# Designing a minibinder against NanR

The target is the transcriptional regulator NanR from Alphaproteobacteria.

Target sequence: MLSTSQHLGTRATSGAARAADAMVAGIEADIASGKLGDGSFLPAERELMAEYGVGRGVVREAVARLASRGLVEARPRFRPVVRRPGLDAALGALEGVVGHLLSAQAGVKNLYDTRVFLEAALARNAAINARKEDVATLRSALEMNEAAIPDSQEFYATDVGFHAVLYQITRNPVMPAVHKAFTAWLSPHWMRMPRSPERNRINFLSHREICMAIIDRDPDGAERALLNHLSAAWEYVRGTFDMP

Starting binder: MSEEEMEEAIKNLKNFIEALEEAIDEDEFVMRFVKDPDDKKEIADYIDFADFMIDIASDRIARIKREMERRRQ

Computed backbone of the complex, before any changes:
């Protein structure tokens, strides 16, 4: 609770805050409806003062809040420009999640652990929810992976393809995009790893174990097989990053 | 995994959940301004994805906490 000496200032600030709230809501509604079009100028400061019956300070606060939400682009000495957020803004929010993880933590290990975490859950999900057609797709991917054992470049492509099925089973179109992002991140490191038909066969056998657990409707087994597979893969990948 | 490592994992997962919740809030805000039905569906898919990730992260935290309790006994 504020002190008595601050009471007068708090009351005035509360009134100004309510006025700024109302202006922000009104302008947001005009942007949402299209009354204020994307790329148009926001009404001049004096027009807003008159329209909403508020002082210059309230207008400037409201504009700053709209700018912080990305609804207007404010520039010194220029009228703010209306910006209608769209698909790119929504995608940017997801990109912010990835950036938050990388900037706050160890980066490489954290991002790899995020992949392991996600794919273990996807293997579990597949064991529970895969349809007959999903199982057929997974079997086909496994067959292509086996056939590719003698050719490490082909084996890598079919490895990516096997894991991609786990993402596809979710039937959320964001999931294939996430898989593609992890693949793009890991691709240079995979290319630097020692490769051999013997190692490829070991990885194929791991994929087969995951596939069989999914067919058997064993979510714990699928998750465990996936975790074991990717944990083993980390030991080879870790050496390809620039470490002291 | 040591108890210290398990506590750090929980902290990182909670931070991840918080970031996902913020992304959902932003996407719900953006949805208010989007008119194209195809774009609305795509943003809904983003929200559904983030919700799925929150569920997975929450389940992982719960499993770590159960393991920590098991070791303390």
């Amino acid at each position: 609770m504020l002190s008595t000496s601050q009471h007068l200032g708090t009351r005035a600030t509360s009134g100004a805050a309510r006025a700024a709230d109302a202006m922000v809501a009104g302008i947001e509604a005009d942007i949402a409806s299209g009354k204020l079009g994307d790329g148009s100028f926001l009404p001049a400061e004096r027009e807003l003062m008159a329209e909403y019956g508020v002082g210059r300070g309230v207008v400037r606060e409201a504009v700053a809040r709209l700018a912080s939400r990305g609804l207007v682009e404010a520039r010194p000495r220029f009228r703010p420009v209306v910006r209608r957020p769209g698909l790119d803004a929504a995608l940017g929010a997801l990109e912010g999640v990835v950036g938050h993880l990388l900037s706050a933590q160890a980066g490489v290990k954290n991002l790899y652990d995020t992949r392991v975490f996600l794919e273990a859950a996807l293997a579990r999900n597949a064991a529970i929810n895969a349809r007959k057609e999903d199982v057929a797709t997974l079997r086909s991917a496994l067959e292509m992976n086996e056939a590719a054992i003698p050719d490490s470049q082909e084996f890598y492509a079919t490895d990516v393809g096997f894991h991609a099925v786990l993402y596809q089973i979710t039937r959320n179109p964001v999931m294939p995009a996430v898989h593609k992002a992890f693949t793009a991140w890991l691709s240079p490191h995979w290319m630097r790893m020692p490769r051999s038909p013997e190692r490829n066969r070991i990885n194929f056998l791991s994929h087969r174990e995951i596939c069989m657990a999914i067919i058997d409707r064993d979510p714990d087994g699928a998750e465990r097989a996936l975790l074991n597979h990717l944990s083993a893969a980390w030991e080879y990948v870790r050496g390809t990053f620039d470490m002291p | 995994m040591s108890e210290e490592e398990m506590e750090e994992a929980i902290k990182n997962l909670k931070n991840f959940i918080e970031a996902l919740e913020e992304a959902i809030d932003e996407d719900e805000f953006v949805m208010r301004f989007v008119k194209d039905p195809d774009d609305k569906k795509e943003i809904a898919d983003y929200i559904d994805f983030a919700d799925f990730m929150i569920d997975i992260a929450s389940d992982r935290i719960a499993r770590i906490k159960r393991e920590m309790e098991r070791r303390r006994q």

Every structure and effect described here comes from computational prediction rather than measurement.

## Around the target's Leu87

The first candidate is E42K+D45Y, in binder helix 2. Glu42 rests on target Leu87, while Asp45 touches target Pro173 and makes a backbone hydrogen bond to Asn172. The pair is predicted to bind better and becomes the running best. Those contacts survive, and Tyr45 also lies against target Asn172. The ring may cover this loop more fully, though either substitution could be responsible.

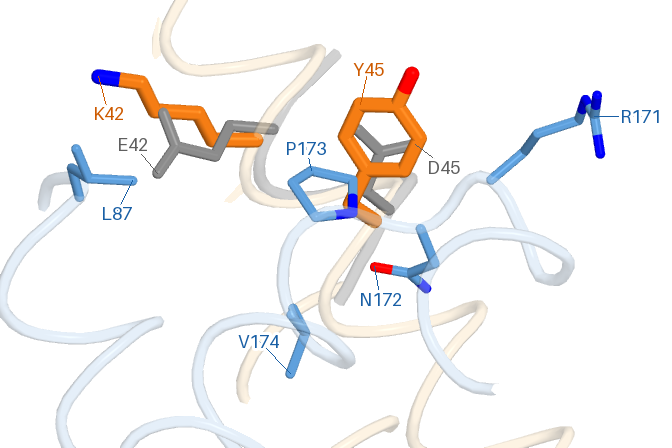
D45Y+E42K beside target Leu87, Asn172 and Pro173, with old side chains gray, new ones orange and target residues blue. The close-ups each come from a single predicted structure, whose polar contacts are dashed; the discussion ignores those that don't recur across predictions.

In F33I+D39S, Phe33 at the end of helix 1 sits among target Glu28, Ile31, Ala32, Leu71 and Pro85, and Asp39 in helix 2 meets target Leu87. Predicted binding is worse. Ile33 reaches only Ala32, and Ser39 just grazes Leu87, so both smaller side chains probably leave surface uncovered.

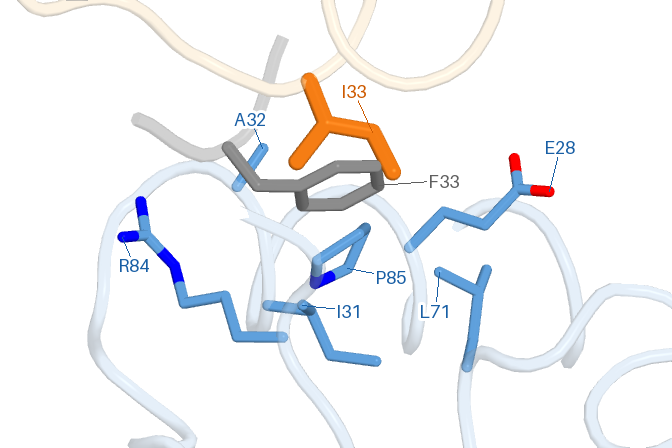
F33I among target Glu28, Ile31, Ala32, Leu71 and Pro85.

## The Leu122 patch and the Ala90 helix of the target

D27E+F52H alters Asp27 in helix 1, which touches target Ala90, and Phe52 in helix 2, which lies on target Leu122, Asn125 and Met175. This candidate is predicted to bind far worse. Glu27 still meets Ala90, but His52 finds no stable partner, and binder Tyr45 loses its backbone hydrogen bond. Histidine is probably too small and polar for this largely hydrophobic patch.

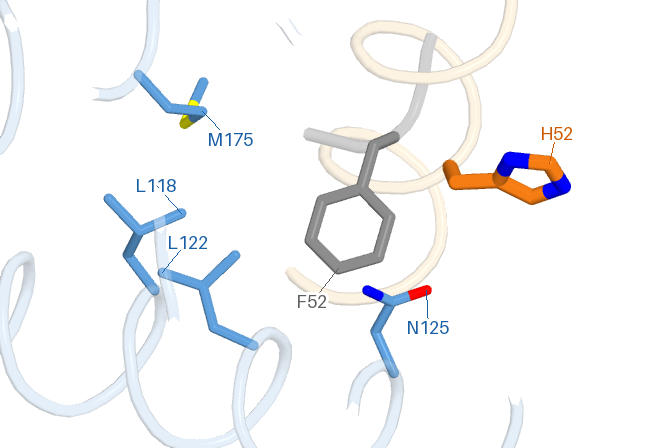
F52H near target Leu118, Leu122, Asn125 and Met175.

D27L+F52W replaces the same two residues, and the prediction is for worse binding. Leu27 touches target Ala90 and Ala93, and Trp52 spans target Leu118, Ala121, Leu122 and Met175. Elsewhere, binder Val30, Val34 and Phe49 each lose a contact, suggesting that the added bulk shifts how the binder sits.

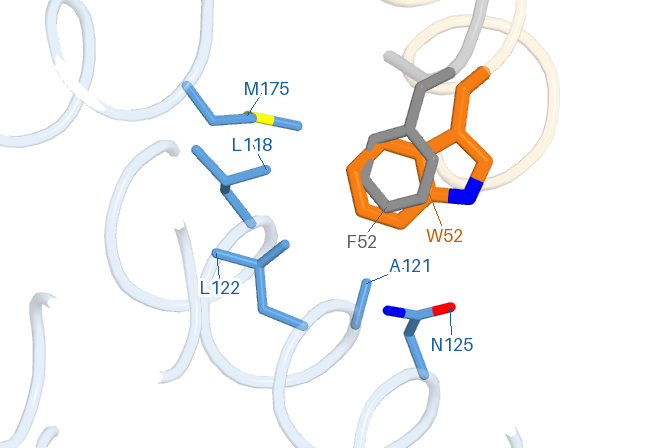
F52W near target Leu118, Ala121, Leu122 and Met175.

A19S+E26H falls in helix 1, where Ala19 brushes target Val97 and Glu26 rests on target Ala93. Predicted binding is essentially unchanged, so the running best stays. Ser19 remains marginal, and His26 adds target Ala89, a gain perhaps offset by two contacts lost elsewhere.

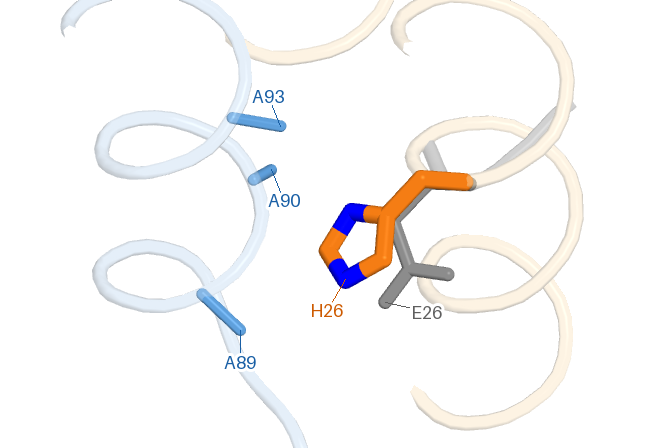
E26H beside target Ala89, Ala90 and Ala93.

E26I+A50F again replaces Glu26 on target Ala93, along with Ala50 in helix 2, which has no steady partner. The result is predicted to bind better, and both substitutions are carried forward. Ile26 stays on Ala93, while Phe50 reaches target Leu94 and Val97. Both plausibly suit this nonpolar helix face, but their contributions cannot be separated.

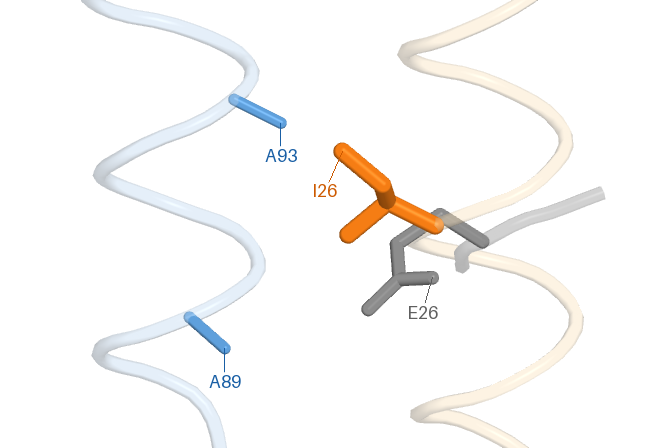
E26I beside target Ala89 and Ala93.

N12R+D39L changes Asn12, a helix 1 residue with no lasting target contact, and Asp39, on target Leu87. Binding is predicted to be much worse. Arg12 skims target Gln105 and Asn110, and Leu39 meets target Gly86 and Leu87, but binder Val34, Lys42 and Ile43 lose their hold on that pair. Leucine may be crowding out its neighbors.

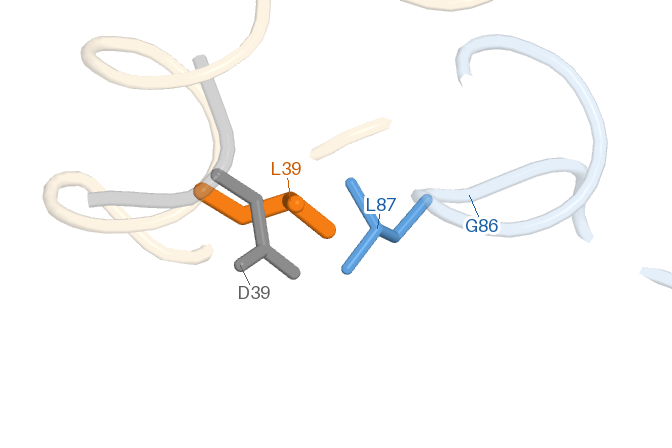
D39L beside target Gly86 and Leu87.

In A19S+Y46I, Ala19 lightly touches target Val97 and His100, while Tyr46 in helix 2 spans target Leu87, Ala90, Leu91, Leu94 and Val174. The candidate is predicted to bind worse. Ser19 loses touch with the target, and Ile46 keeps only Ala90 and Leu94. Since A19S was tolerated in an earlier pairing, the missing ring is the likelier cause.

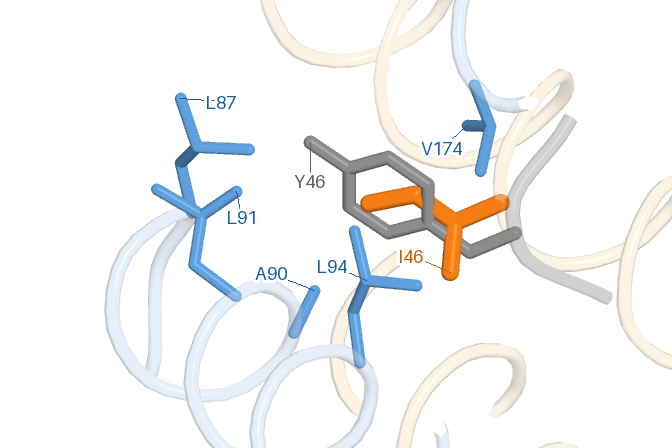
Y46I among target Leu87, Ala90, Leu91, Leu94 and Val174.

## The two flanks of the interface

F29R+R63N replaces Phe29 in helix 1, which lies on target Arg69 and Leu71, and Arg63 in helix 2, which forms a salt bridge with target Glu223. Predicted binding is about the same, and the pair is not kept. Arg29 sits against the like-charged Arg69, and Asn63 has no stable contact. The contacts do not explain why this costs so little.

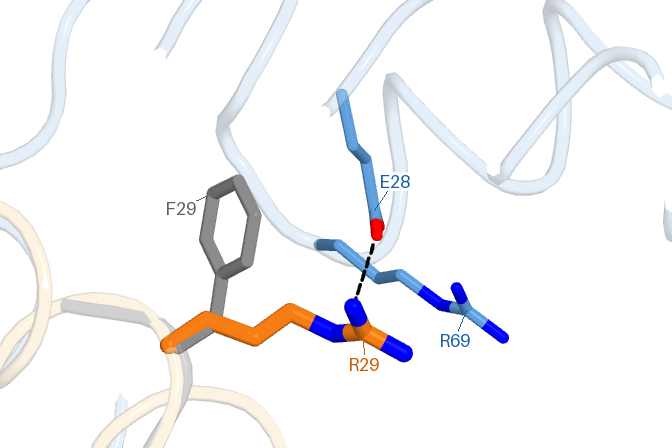
F29R near target Glu28 and Arg69, with the old binder laid onto the new pose.

V30L+F52A alters Val30 in helix 1, against target Pro85 and Gly86, and Phe52, on target Leu122 and Met175. Far worse binding is predicted. The binder cannot be placed reliably, so its new contacts are unknown. Loss of an aromatic anchor is a plausible cause, though crowding by Leu30 could contribute.

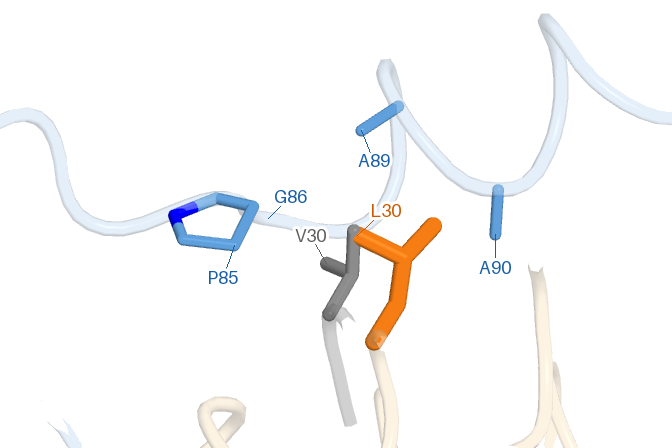
V30L near target Pro85, Gly86, Ala89 and Ala90.

## Around the target's Val97

D39T+F50R changes Asp39, on target Leu87, and Phe50, on target Leu94 and Val97. This pair is predicted to bind much worse. Thr39 keeps Leu87, but Arg50 holds only Leu94, and placing a charge on that hydrophobic surface is probably costly.

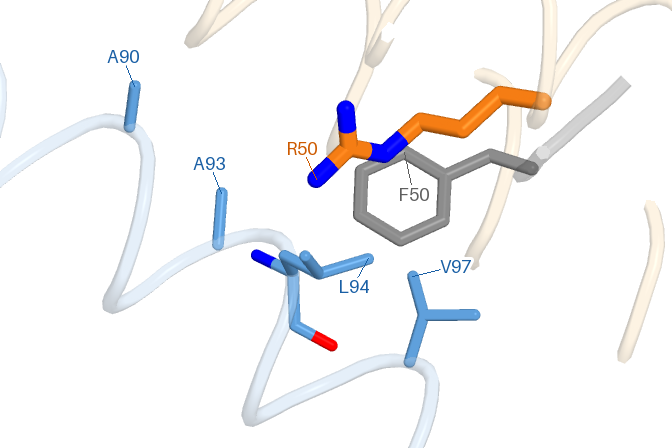
F50R beside target Ala90, Ala93, Leu94 and Val97.

In F16Y+A57S, Phe16 in helix 1 lies against target Val97, His100 and Leu101, and Ala57 in helix 2 has no steady contact. The candidate is predicted to bind better and becomes the running best. Tyr16 keeps the ring's contacts and adds a hydrogen bond to the Val97 backbone, while Ser57 brushes target Phe117. Binder Phe49, Phe52 and Met53 also gain contacts, so the benefit may come from the new bond, closer seating of helix 2, or both.

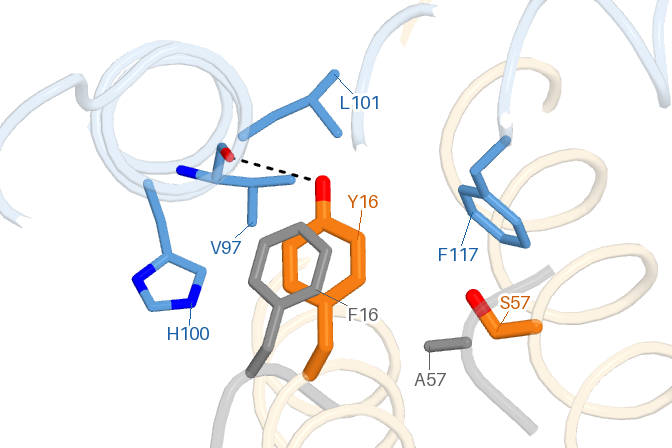
F16Y+A57S with target Val97, His100, Leu101 and Phe117.

## The target's Glu28 and the aromatic face of binder helix 2

F29Y+F52Y adds hydroxyls to Phe29, on target Arg69 and Leu71, and Phe52, on target Leu122, Asn125 and Met175. Predicted binding is far worse. Tyr29 hydrogen bonds to target Glu28 and Tyr52 to the backbone of target Ala121, yet binder Tyr16 loses its hydrogen bond and its packing against target Val97 and His100. Accommodating the hydroxyls may pull the binder out of position.

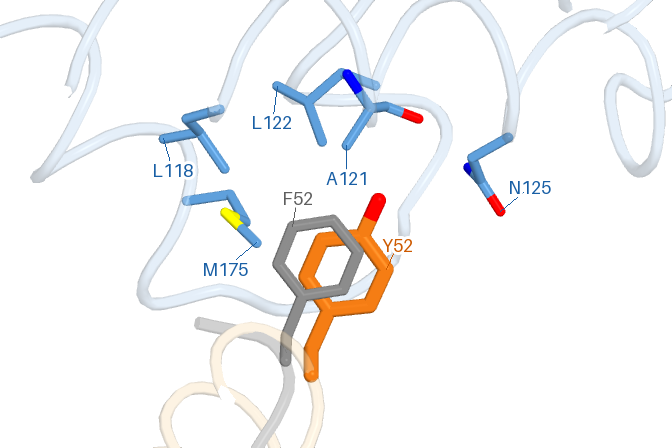
F52Y near target Ala121, Leu122, Asn125 and Met175.

R32N+Y46M replaces Arg32 in helix 1, salt-bridged to target Glu28, and Tyr46, which spans target Leu87, Ala90, Leu91, Leu94 and Val174. It is predicted to bind worse. Asn32 has no stable partner, and Met46 misses Leu87 and Val174, as isoleucine did. Either the lost bridge or the narrower side chain could account for this.

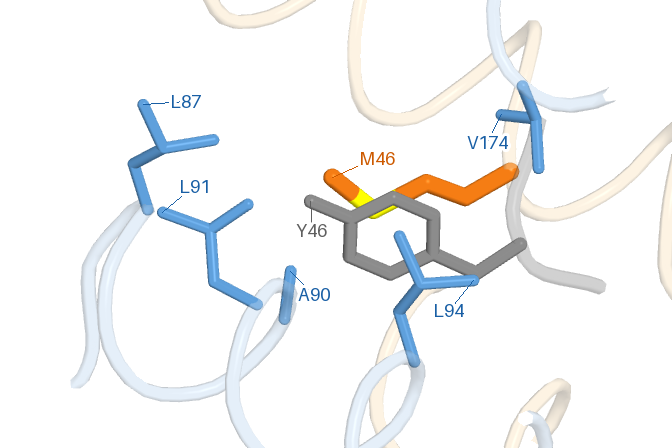
Y46M among target Leu87, Ala90, Leu91, Leu94 and Val174.

R32Q+F49M changes the same salt-bridging arginine and Phe49, which sits among target Leu94, Val98, Val174 and Met175. The prediction is for much worse binding. Gln32 merely grazes target Ala32, Met49 keeps only Val174 and Met175, and binder Tyr46 slips off Leu94. The ring probably ties two stretches of the target together, although the salt bridge is lost here too.

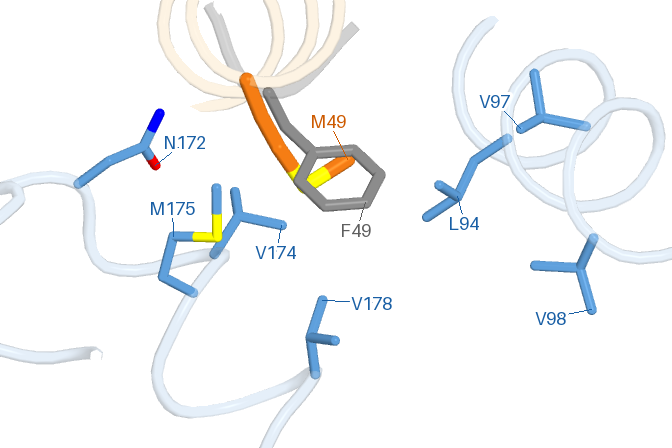
F49M among target Leu94, Val98, Val174 and Met175.

## The whole interface

The best design overall carries F16Y+E26I+E42K+D45Y+A50F+A57S. It is predicted to bind far better than the starting binder, and its interface is modelled with confidence.

Final binder: MSEEEMEEAIKNLKNYIEALEEAIDIDEFVMRFVKDPDDKKKIAYYIDFFDFMIDISSDRIARIKREMERRRQ

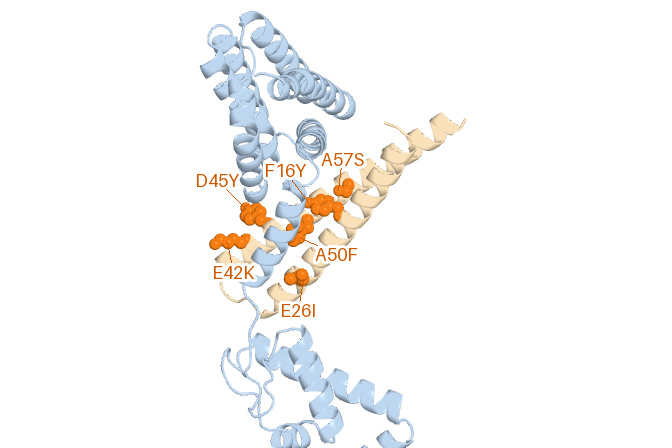
The final complex, with the target pale blue, the binder pale orange and side chains that differ from the start as orange spheres.

The predictions favor a binder that lays aromatic rings across NanR's hydrophobic surface. On binder helix 2, that means Tyr46 and Phe49 bridging the target's Leu94 helix and Val174, Phe50 on target Leu94 and Val97, and Phe52 on target Leu122 and Met175. On helix 1, it means Phe33 by target Ile31 and Leu71, and Tyr16 bonding to the backbone of target Val97. Nonpolar Ile26, Lys42 with Tyr45, and small Ser57 also belong to favored pairs, and the Arg32 salt bridge looks worth keeping.

Because substitutions came in pairs, each single-position preference is an inference. Still, predicted binding falls in every candidate that replaces binder Phe52 or Asp39, removes the ring at position 33, 46 or 49, or puts a charge at 50. Extra bulk or a new hydrogen bond appears to be favored only when the main anchors stay seated.